A nanobody against a RelE/ParE family toxin

The target was a bacterial toxin of the RelE/ParE family, from a type II toxin-antitoxin system. The site centred on a helical face, flanked by an N-terminal strand and the C-terminal tail.

Target sequence: MPQIKIIFYQEQNGKVPLLEWLDRLPNKVQTKCFVKLERLSQLGHELRRPEADLLRDNIYELRIGFQVINYRILYFFYKNQAIIVSHGLTKEKRVPPLEIDKAITNKNKFEQNPELHTYYQELS

Starting nanobody: QLQLVESGGGLVQAGGSMRLSCAASGSFDDYFMGWHRQAPGKQRELVAAIFGEEPYYDDSVKGRFTISRDNTKNTVYLQMNSLKVEDTAVYYCARTDKYNFSNFYWGQGTQVTVSS

The predicted pose of the binder on its target:
């Protein structure tokens, strides 16, 4: 299967919520997040429970556990060409509805202007 | 510009050991380095990865494979012990930038064949 590109959502002000969140996590958690994102890139829609699940309005959760802490990365698909990662969070029992609403807002903004909301860093 | 060169593959009997090497033409500070494998007719799958000093292993190889790195030589290693026939695959080294995750740099691959 072809590998699906992963794009990190970028806010209009230049901030990248996922990267800011990752930078605050211990290295072991960052490594697990990277591994899970790579699995998502390789499996796409075929990544399913227990590793991922659909939440609401085509917002998906990627599940990362470390010790007793449950992490989630919220994402959505764009035109079967890319997976757009909205942001990360720590959850207790379920993903808060406001976090899903945030991801839906980011999805709508991305769809209106993908270039404005695509994080890009030149390779050098 | 970046080049990844795998070596160390070949034929080995089940239960044997083999060490793969991946030499990079550049630094891998702030990069995720990984070993992937692809068996005939199957999808490429992550086997092991390392970021900084933190390794990760797929459950199918945990306890048998060890990933390590030598930053002075820009080389990552995969020590494979207790090899099984199902480990037969082409093994690829990969580098992924944390800040540019959409780009994977791949080596050419090295064949590992485990005979019963």
């Amino acid at each position: 299967m072809p590998q699906i590109k992963i794009i990190f959502y970028q806010e209009q002000n230049g901030k990248v919520p996922l990267l800011e969140w990752l930078d605050r996590l211990p290295n072991k958690v960052q490594t697990k997040c990277f591994v899970k994102l790579e699995r998502l890139s390789q499996l796409g829609h075929e990544l399913r429970r227990p590793e991922a699940d659909l939440l609401r309005d085509n917002i998906y959760e990627l599940r990362i556990g470390f010790q007793v802490i449950n992490y989630r990365i919220l994402y959505f698909f764009y035109k079967n060409q890319a997976i757009i990662v909205s942001h990360g969070l720590t959850k207790e029992k379920r993903v808060p509805p406001l976090e899903i609403d945030k991801a839906i807002t980011n999805k709508n903004k991305f769809e209106q202007n993908p270039e404005l909301h695509t994080y890009y860093q030149e390779l050098s | 510009q970046l080049q990844l060169v795998e070596s160390g593959g070949g034929l080995v009997q089940a239960g044997g050991s083999m060490r793969l090497s991946c030499a990079a033409s550049g630094s891998f500070d702030d990069y995720f380095m990984g070993w992937h494998r692809q068996a005939p007719g199957k999808q490429r799958e992550l086997v092991a990865a390392i970021f900084g000093e933190e390794p990760y292993y797929d459950d199918s190889v945990k306890g048998r494979f060890t990933i390590s790195r030598d930053n002075t030589k820009n080389t990552v290693y995969l020590q494979m012990n207790s090899l099984k026939v199902e480990d037969t695959a082409v093994y690829y080294c990969a580098r992924t930038d944390k800040y540019n995750f959409s780009n994977f740099y791949w080596g050419q691959g090295t064949q590992v064949t485990v005979s019963s």

Residues are numbered sequentially along each chain, not by an antibody scheme. All structures were computed, and every change in binding was a prediction rather than a measurement. Each step was made on the working design, the best so far, and its swaps were kept only if they improved on it.

The first step, N103→Y, changed a CDR3 asparagine that lay against the target's L123. Predicted binding stayed about the same. The tyrosine only grazed target K5 and L123, so its ring probably added little, although binder S102 gained a hydrogen bond to the backbone of target I6.

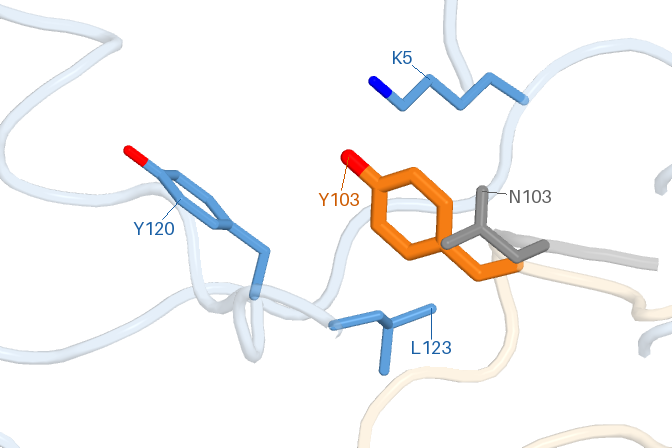
N103→Y, with the old side chain in gray, the new one in orange, and target K5, Y120 and L123 in blue. In every panel, a dashed line is a polar contact in that particular model; only those that persist from model to model count as bonds in the text.

F104→L replaced a CDR3 ring resting on target Q3 and E38. The calculation had no real preference. Leucine kept just a light touch on Q3, suggesting that the ring's contacts were dispensable.

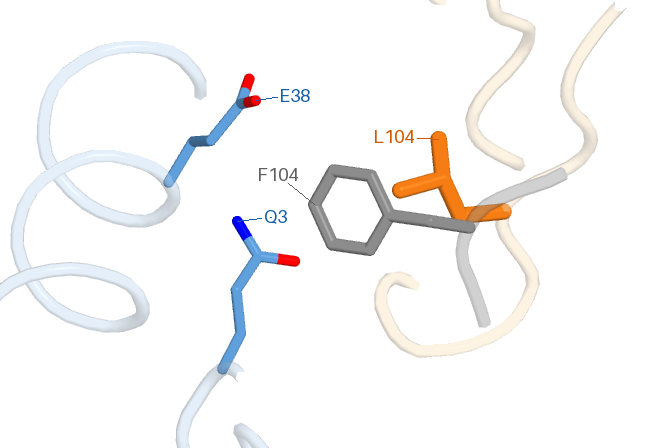
F104→L beside target Q3 and E38.

F32→S, E54→N and N103→L came together. In CDR1, F32 had touched target Q30, T31 and F34; in CDR2, E54 had touched target N27 and K28; and N103 had met target L123. The variant was a poorer predicted binder. It could not be placed reliably on the toxin. Lost hydrophobic bulk at position 32 may have mattered, but no swap was isolated.

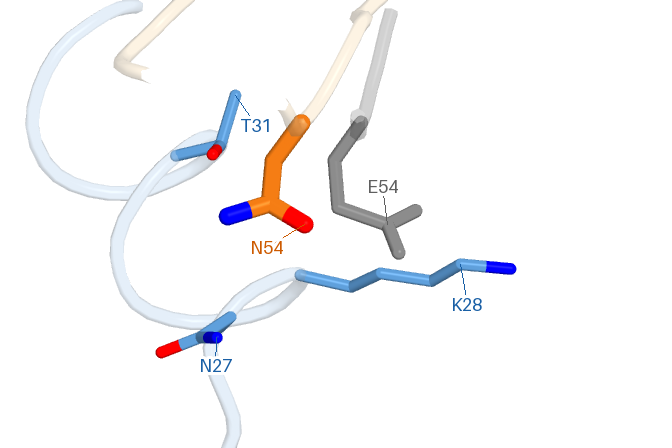
E54→N with target N27, K28 and T31.

Y99→M altered a CDR3 residue that leaned on target L19 and made a backbone hydrogen bond to target Y119. The prediction hardly moved. Methionine preserved both interactions, so a flexible nonpolar chain apparently served as well as the ring.

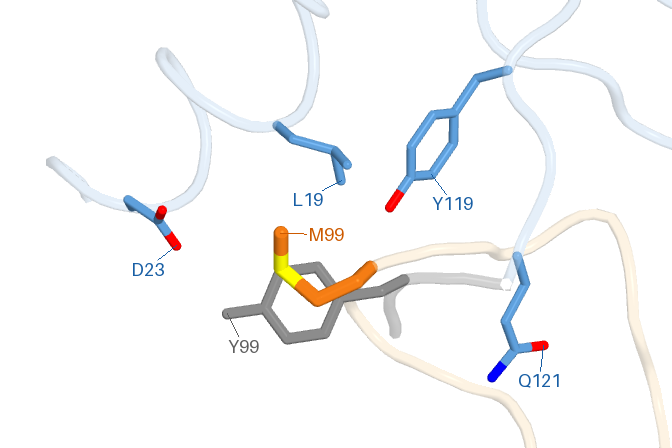
Y99→M among target L19, D23, Y119 and Q121.

The next step combined K98→Q, F101→Q and S102→N in CDR3. K98 had formed a salt bridge with target D23 and a hydrogen bond with target Q30, F101 had nestled among target I6, F8, F34, L37 and E38, and S102 had touched target K5. The result was a predicted loss. No dependable arrangement emerged. Putting an amide into that largely hydrophobic patch was a plausible cause, though inseparable from the other swaps.

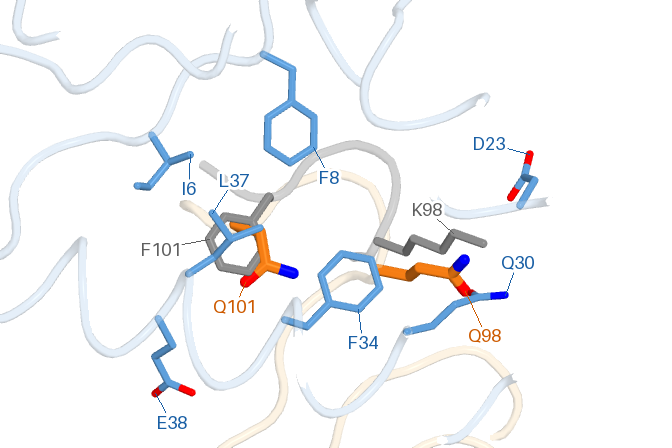
F101→Q and K98→Q with target I6, F8, D23, Q30, F34, L37 and E38.

F32→I, F101→Y and F104→S changed the rings lying, respectively, on the target's helix, in its hydrophobic patch, and against its Q3 and E38. The calculation disfavored the combination. Without a trustworthy model of the complex, the blame could not be assigned.

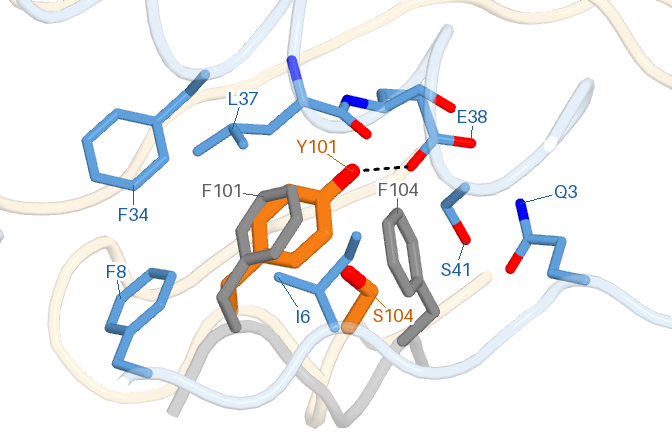
F101→Y and F104→S with target Q3, I6, F8, F34, L37, E38 and S41.

F32→L, on its own, replaced the ring against target Q30, T31 and F34. This brought a large predicted gain and became the working design. Leucine sat on target F34 and V35, while binder F51 now reached target T31 and F34, and binder Y56 reached target K32. The salt bridge from binder K98 to target D23 disappeared. The smaller hydrophobe probably relieved crowding and let CDR2 settle against the helix.

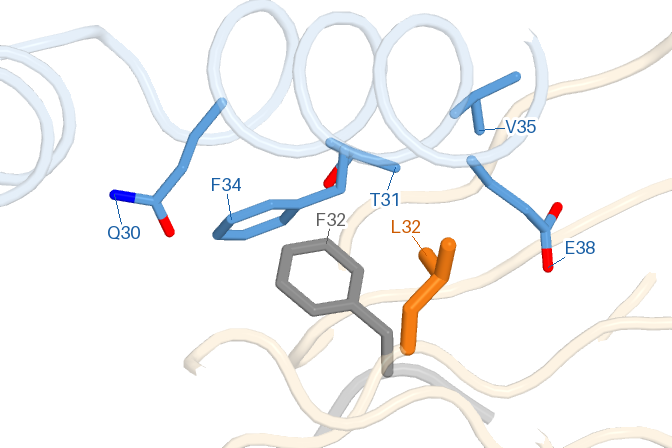
F32→L with target Q30, T31, F34, V35 and E38.

F104→N returned to the ring on target Q3 and E38. Predicted binding was essentially unchanged. Asparagine hydrogen-bonded to Q3, while binder S102 lost contact with target K5, perhaps an even trade of packing for a polar interaction.

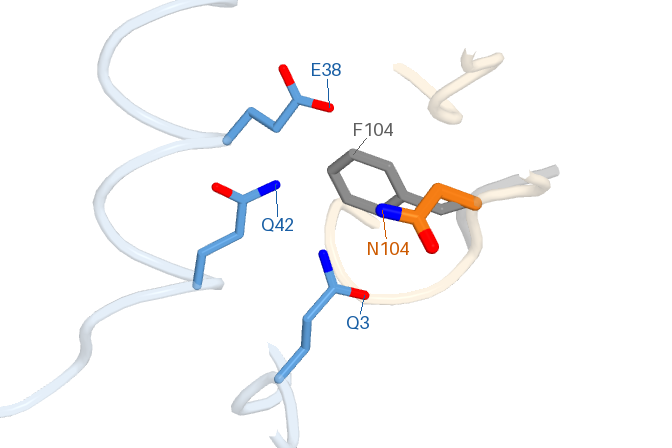
F104→N near target Q3, E38 and Q42.

Y99→M was tried in the new background, where the tyrosine touched target L19, Y119 and Q121. There was neither a clear predicted gain nor a loss. Methionine held on to L19 and Q121, suggesting that the Y119 contact mattered little.

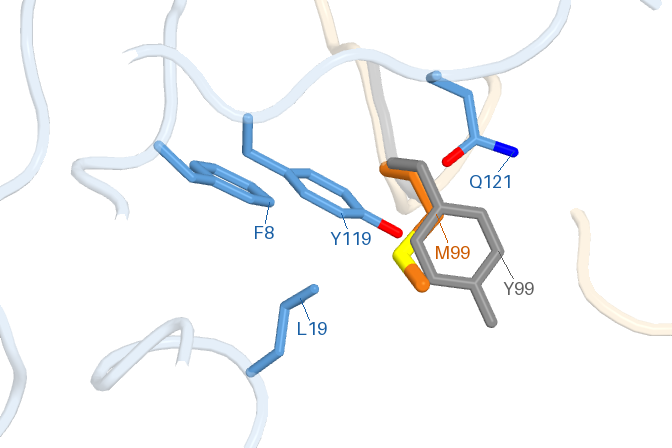
Y99→M with target F8, L19, Y119 and Q121.

Y56→R exchanged the CDR2 tyrosine lying across target K32 and V35. It gave a far poorer predicted binder, with no reliable placement. Arginine probably sacrificed flat packing on the valine while bringing a positive charge close to the lysine.

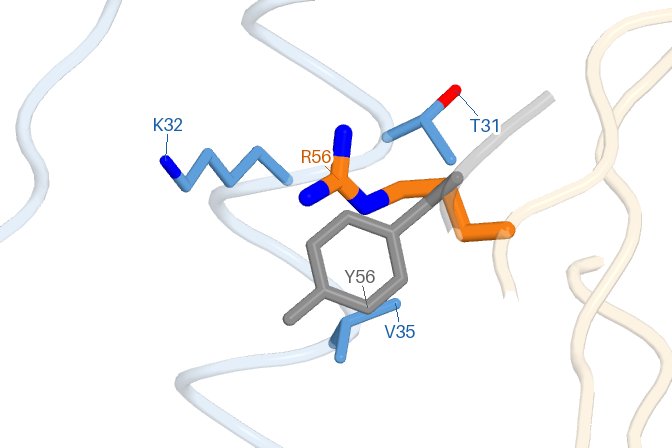
Y56→R beside target T31, K32 and V35.

Y99→M, F101→Y and N103→R were then combined. Y99 had touched target L19, Y119 and Q121, F101 had occupied the hydrophobic patch, and N103 had brushed target L123. A large predicted loss followed. The complex was too uncertain to interpret. Since the methionine had been tolerated alone, suspicion fell on the other swaps or on the combination.

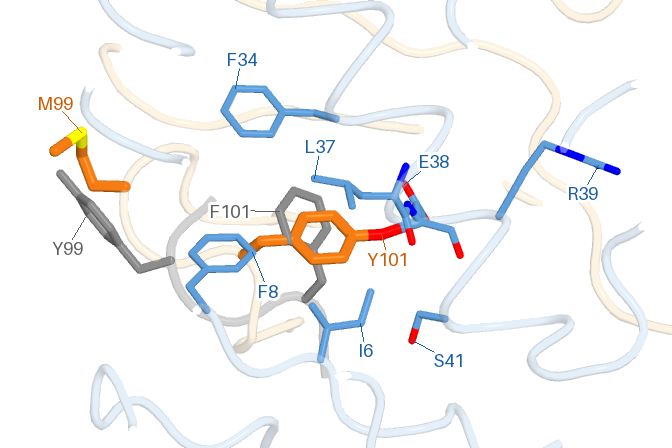
F101→Y and Y99→M with target I6, F8, F34, L37, E38, R39 and S41.

N103→M changed only the asparagine skimming target L123. The calculation rated it about level. Methionine likewise made only glancing contact, as expected at the rim of an interface. New contacts from binder L32 to target E38 and from binder R44 to target M1 brought no evident benefit.

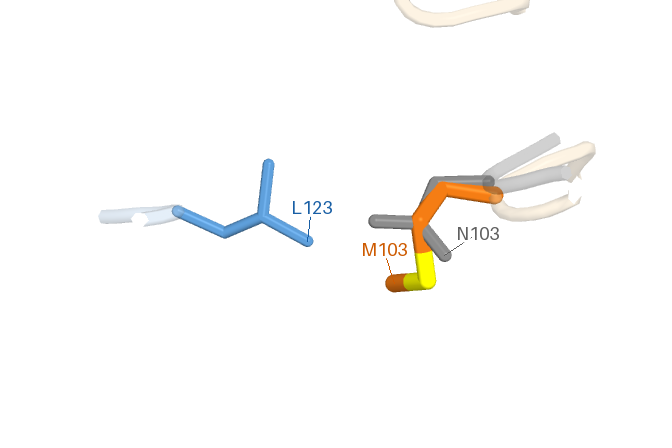
N103→M next to target L123.

F51→L trimmed the CDR2 ring on target T31 and F34. The calculation favored this swap, and it was carried forward. Leucine touched the same residues, so the contacts alone did not explain the gain, though a smaller side chain may have fitted more comfortably.

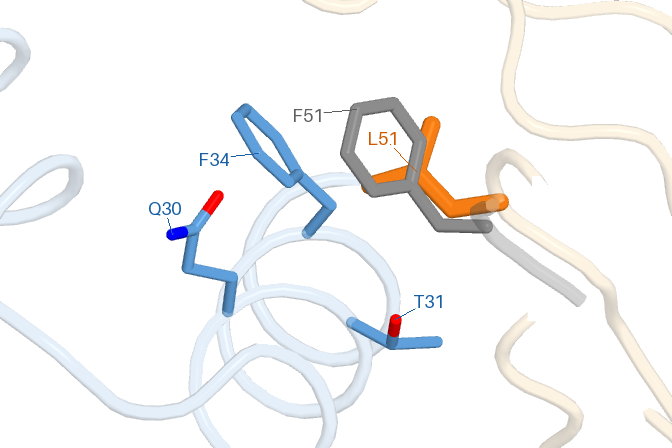
F51→L with target Q30, T31 and F34.

L32→D replaced the leucine that now lay against target F34, V35 and E38. It was strongly disfavored by the calculation, and no convincing complex formed. A carboxylate there would probably have had to shed water against nonpolar side chains while facing the like charge of E38.

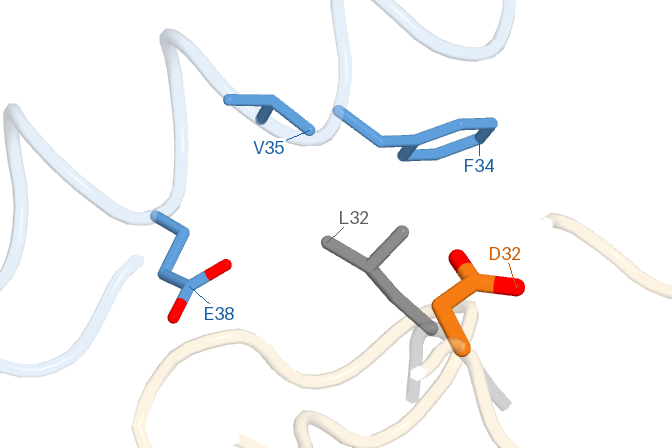
L32→D with target F34, V35 and E38.

L32→F, G52→N and E53→D changed that same leucine on target F34, V35 and E38, along with two CDR2 residues that had no lasting target contact. Predicted binding remained comparable, and the working design stood. Phenylalanine touched F34 and V35, while positions 52 and 53 stayed uninvolved. Binder D97 gained contact with target L123, and binder T96 lost a hydrogen bond to target E38. The ring may have been easier to accommodate with leucine now at 51, although the accompanying swaps could also have compensated.

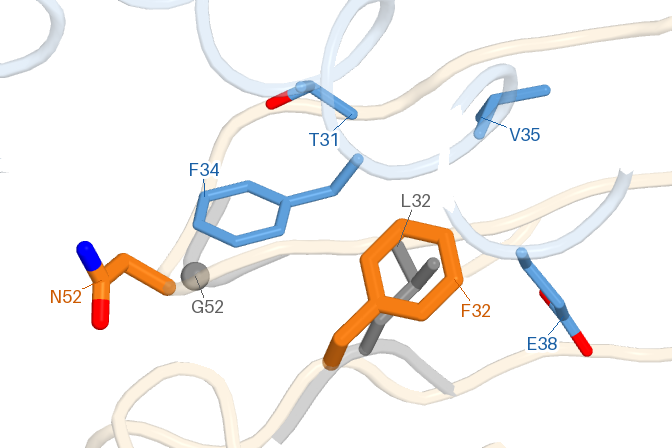
L32→F and G52→N with target T31, F34, V35 and E38.

A49→Y enlarged a CDR2 alanine that just reached target V35. The predicted loss was large, and the nanobody had no well-defined position. The alanine's light contact probably marked a tight space, with no room for a ring.

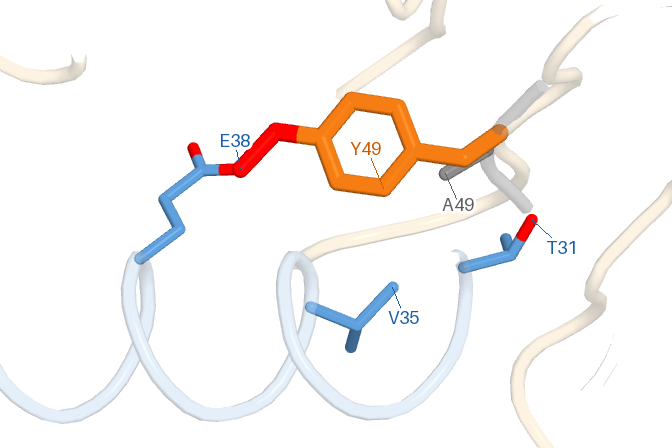
A49→Y near target T31, V35 and E38.

M33→V, G52→N and F101→Y were made together. Neither M33, in CDR1, nor G52 had consistently touched the toxin, whereas F101 lay among target I6, F8, F34, L37 and E38. This was a better predicted binder, and all three swaps were kept. V33 and N52 made no steady contact either. Y101 retained I6, L37 and E38, gave up F8 and F34, and added target S41 and a backbone hydrogen bond to target Q3. Binder D30 and Y31 came against target L123, although binder D97 approached the like-charged target E122 and binder S102 left target K5. The loops may have reseated favorably, but tyrosine had also appeared in losing combinations and could not take sole credit.

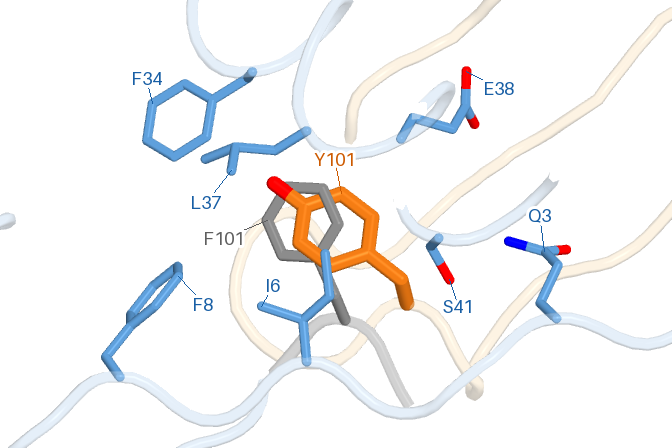
F101→Y with target Q3, I6, F8, F34, L37, E38 and S41.

E54→P replaced a glutamate that rested on target N27, K28 and T31 and formed a salt bridge with K28. The variant was a much poorer predicted binder. Proline touched only K28, binder D30 and Y31 lost target L123, and binder L32 lost target E38. Removing the charge pair and constraining the backbone probably shifted the wider interface.

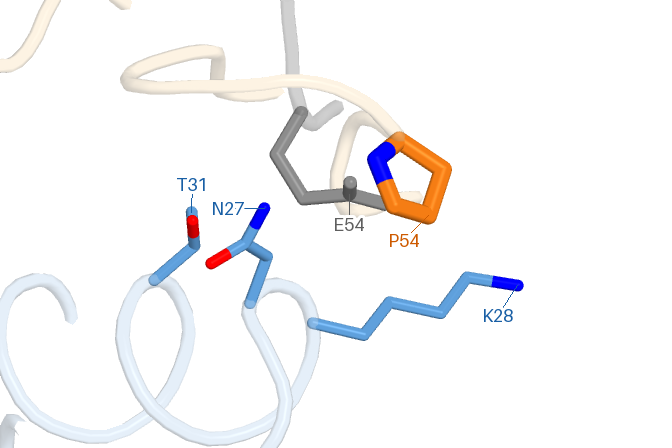
E54→P with target N27, K28 and T31.

The best design overall carried F32→L, M33→V, F51→L, G52→N and F101→Y. It was a far better predicted binder than the start, with a confidently modelled interface.

Final sequence: QLQLVESGGGLVQAGGSMRLSCAASGSFDDYLVGWHRQAPGKQRELVAAILNEEPYYDDSVKGRFTISRDNTKNTVYLQMNSLKVEDTAVYYCARTDKYNYSNFYWGQGTQVTVSS

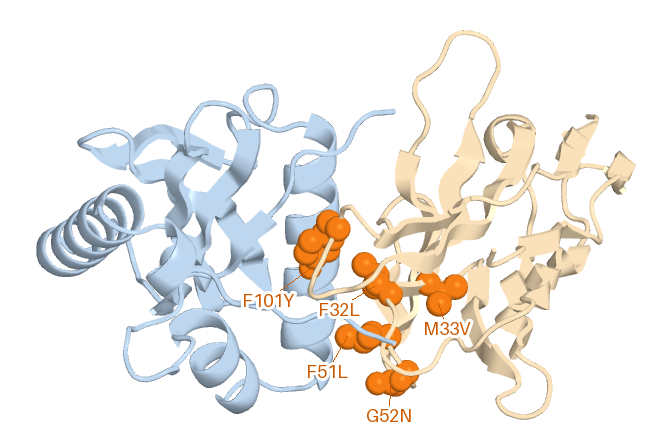
The whole final complex, with the target in pale blue, the binder in pale orange, and side chains that differ from the start as orange spheres.

Against this toxin, the predictions favored moderately sized hydrophobes on the helical face around target T31, F34 and V35, with leucine at binder positions 32 and 51 giving the clearest gains. Around them, they favored a small residue at 49, tyrosine at 56 across target K32 and V35, and glutamate at 54 paired with target K28. In CDR3, an aromatic residue at 101 covered the patch around target I6 and L37, with tyrosine favored only in the company of binder V33 and N52. Binder positions 99, 103 and 104 accepted the single swaps tried without predicted benefit. The changes to avoid, by these calculations, were a negative charge at 32, bulk at 49, proline at 54 and arginine at 56.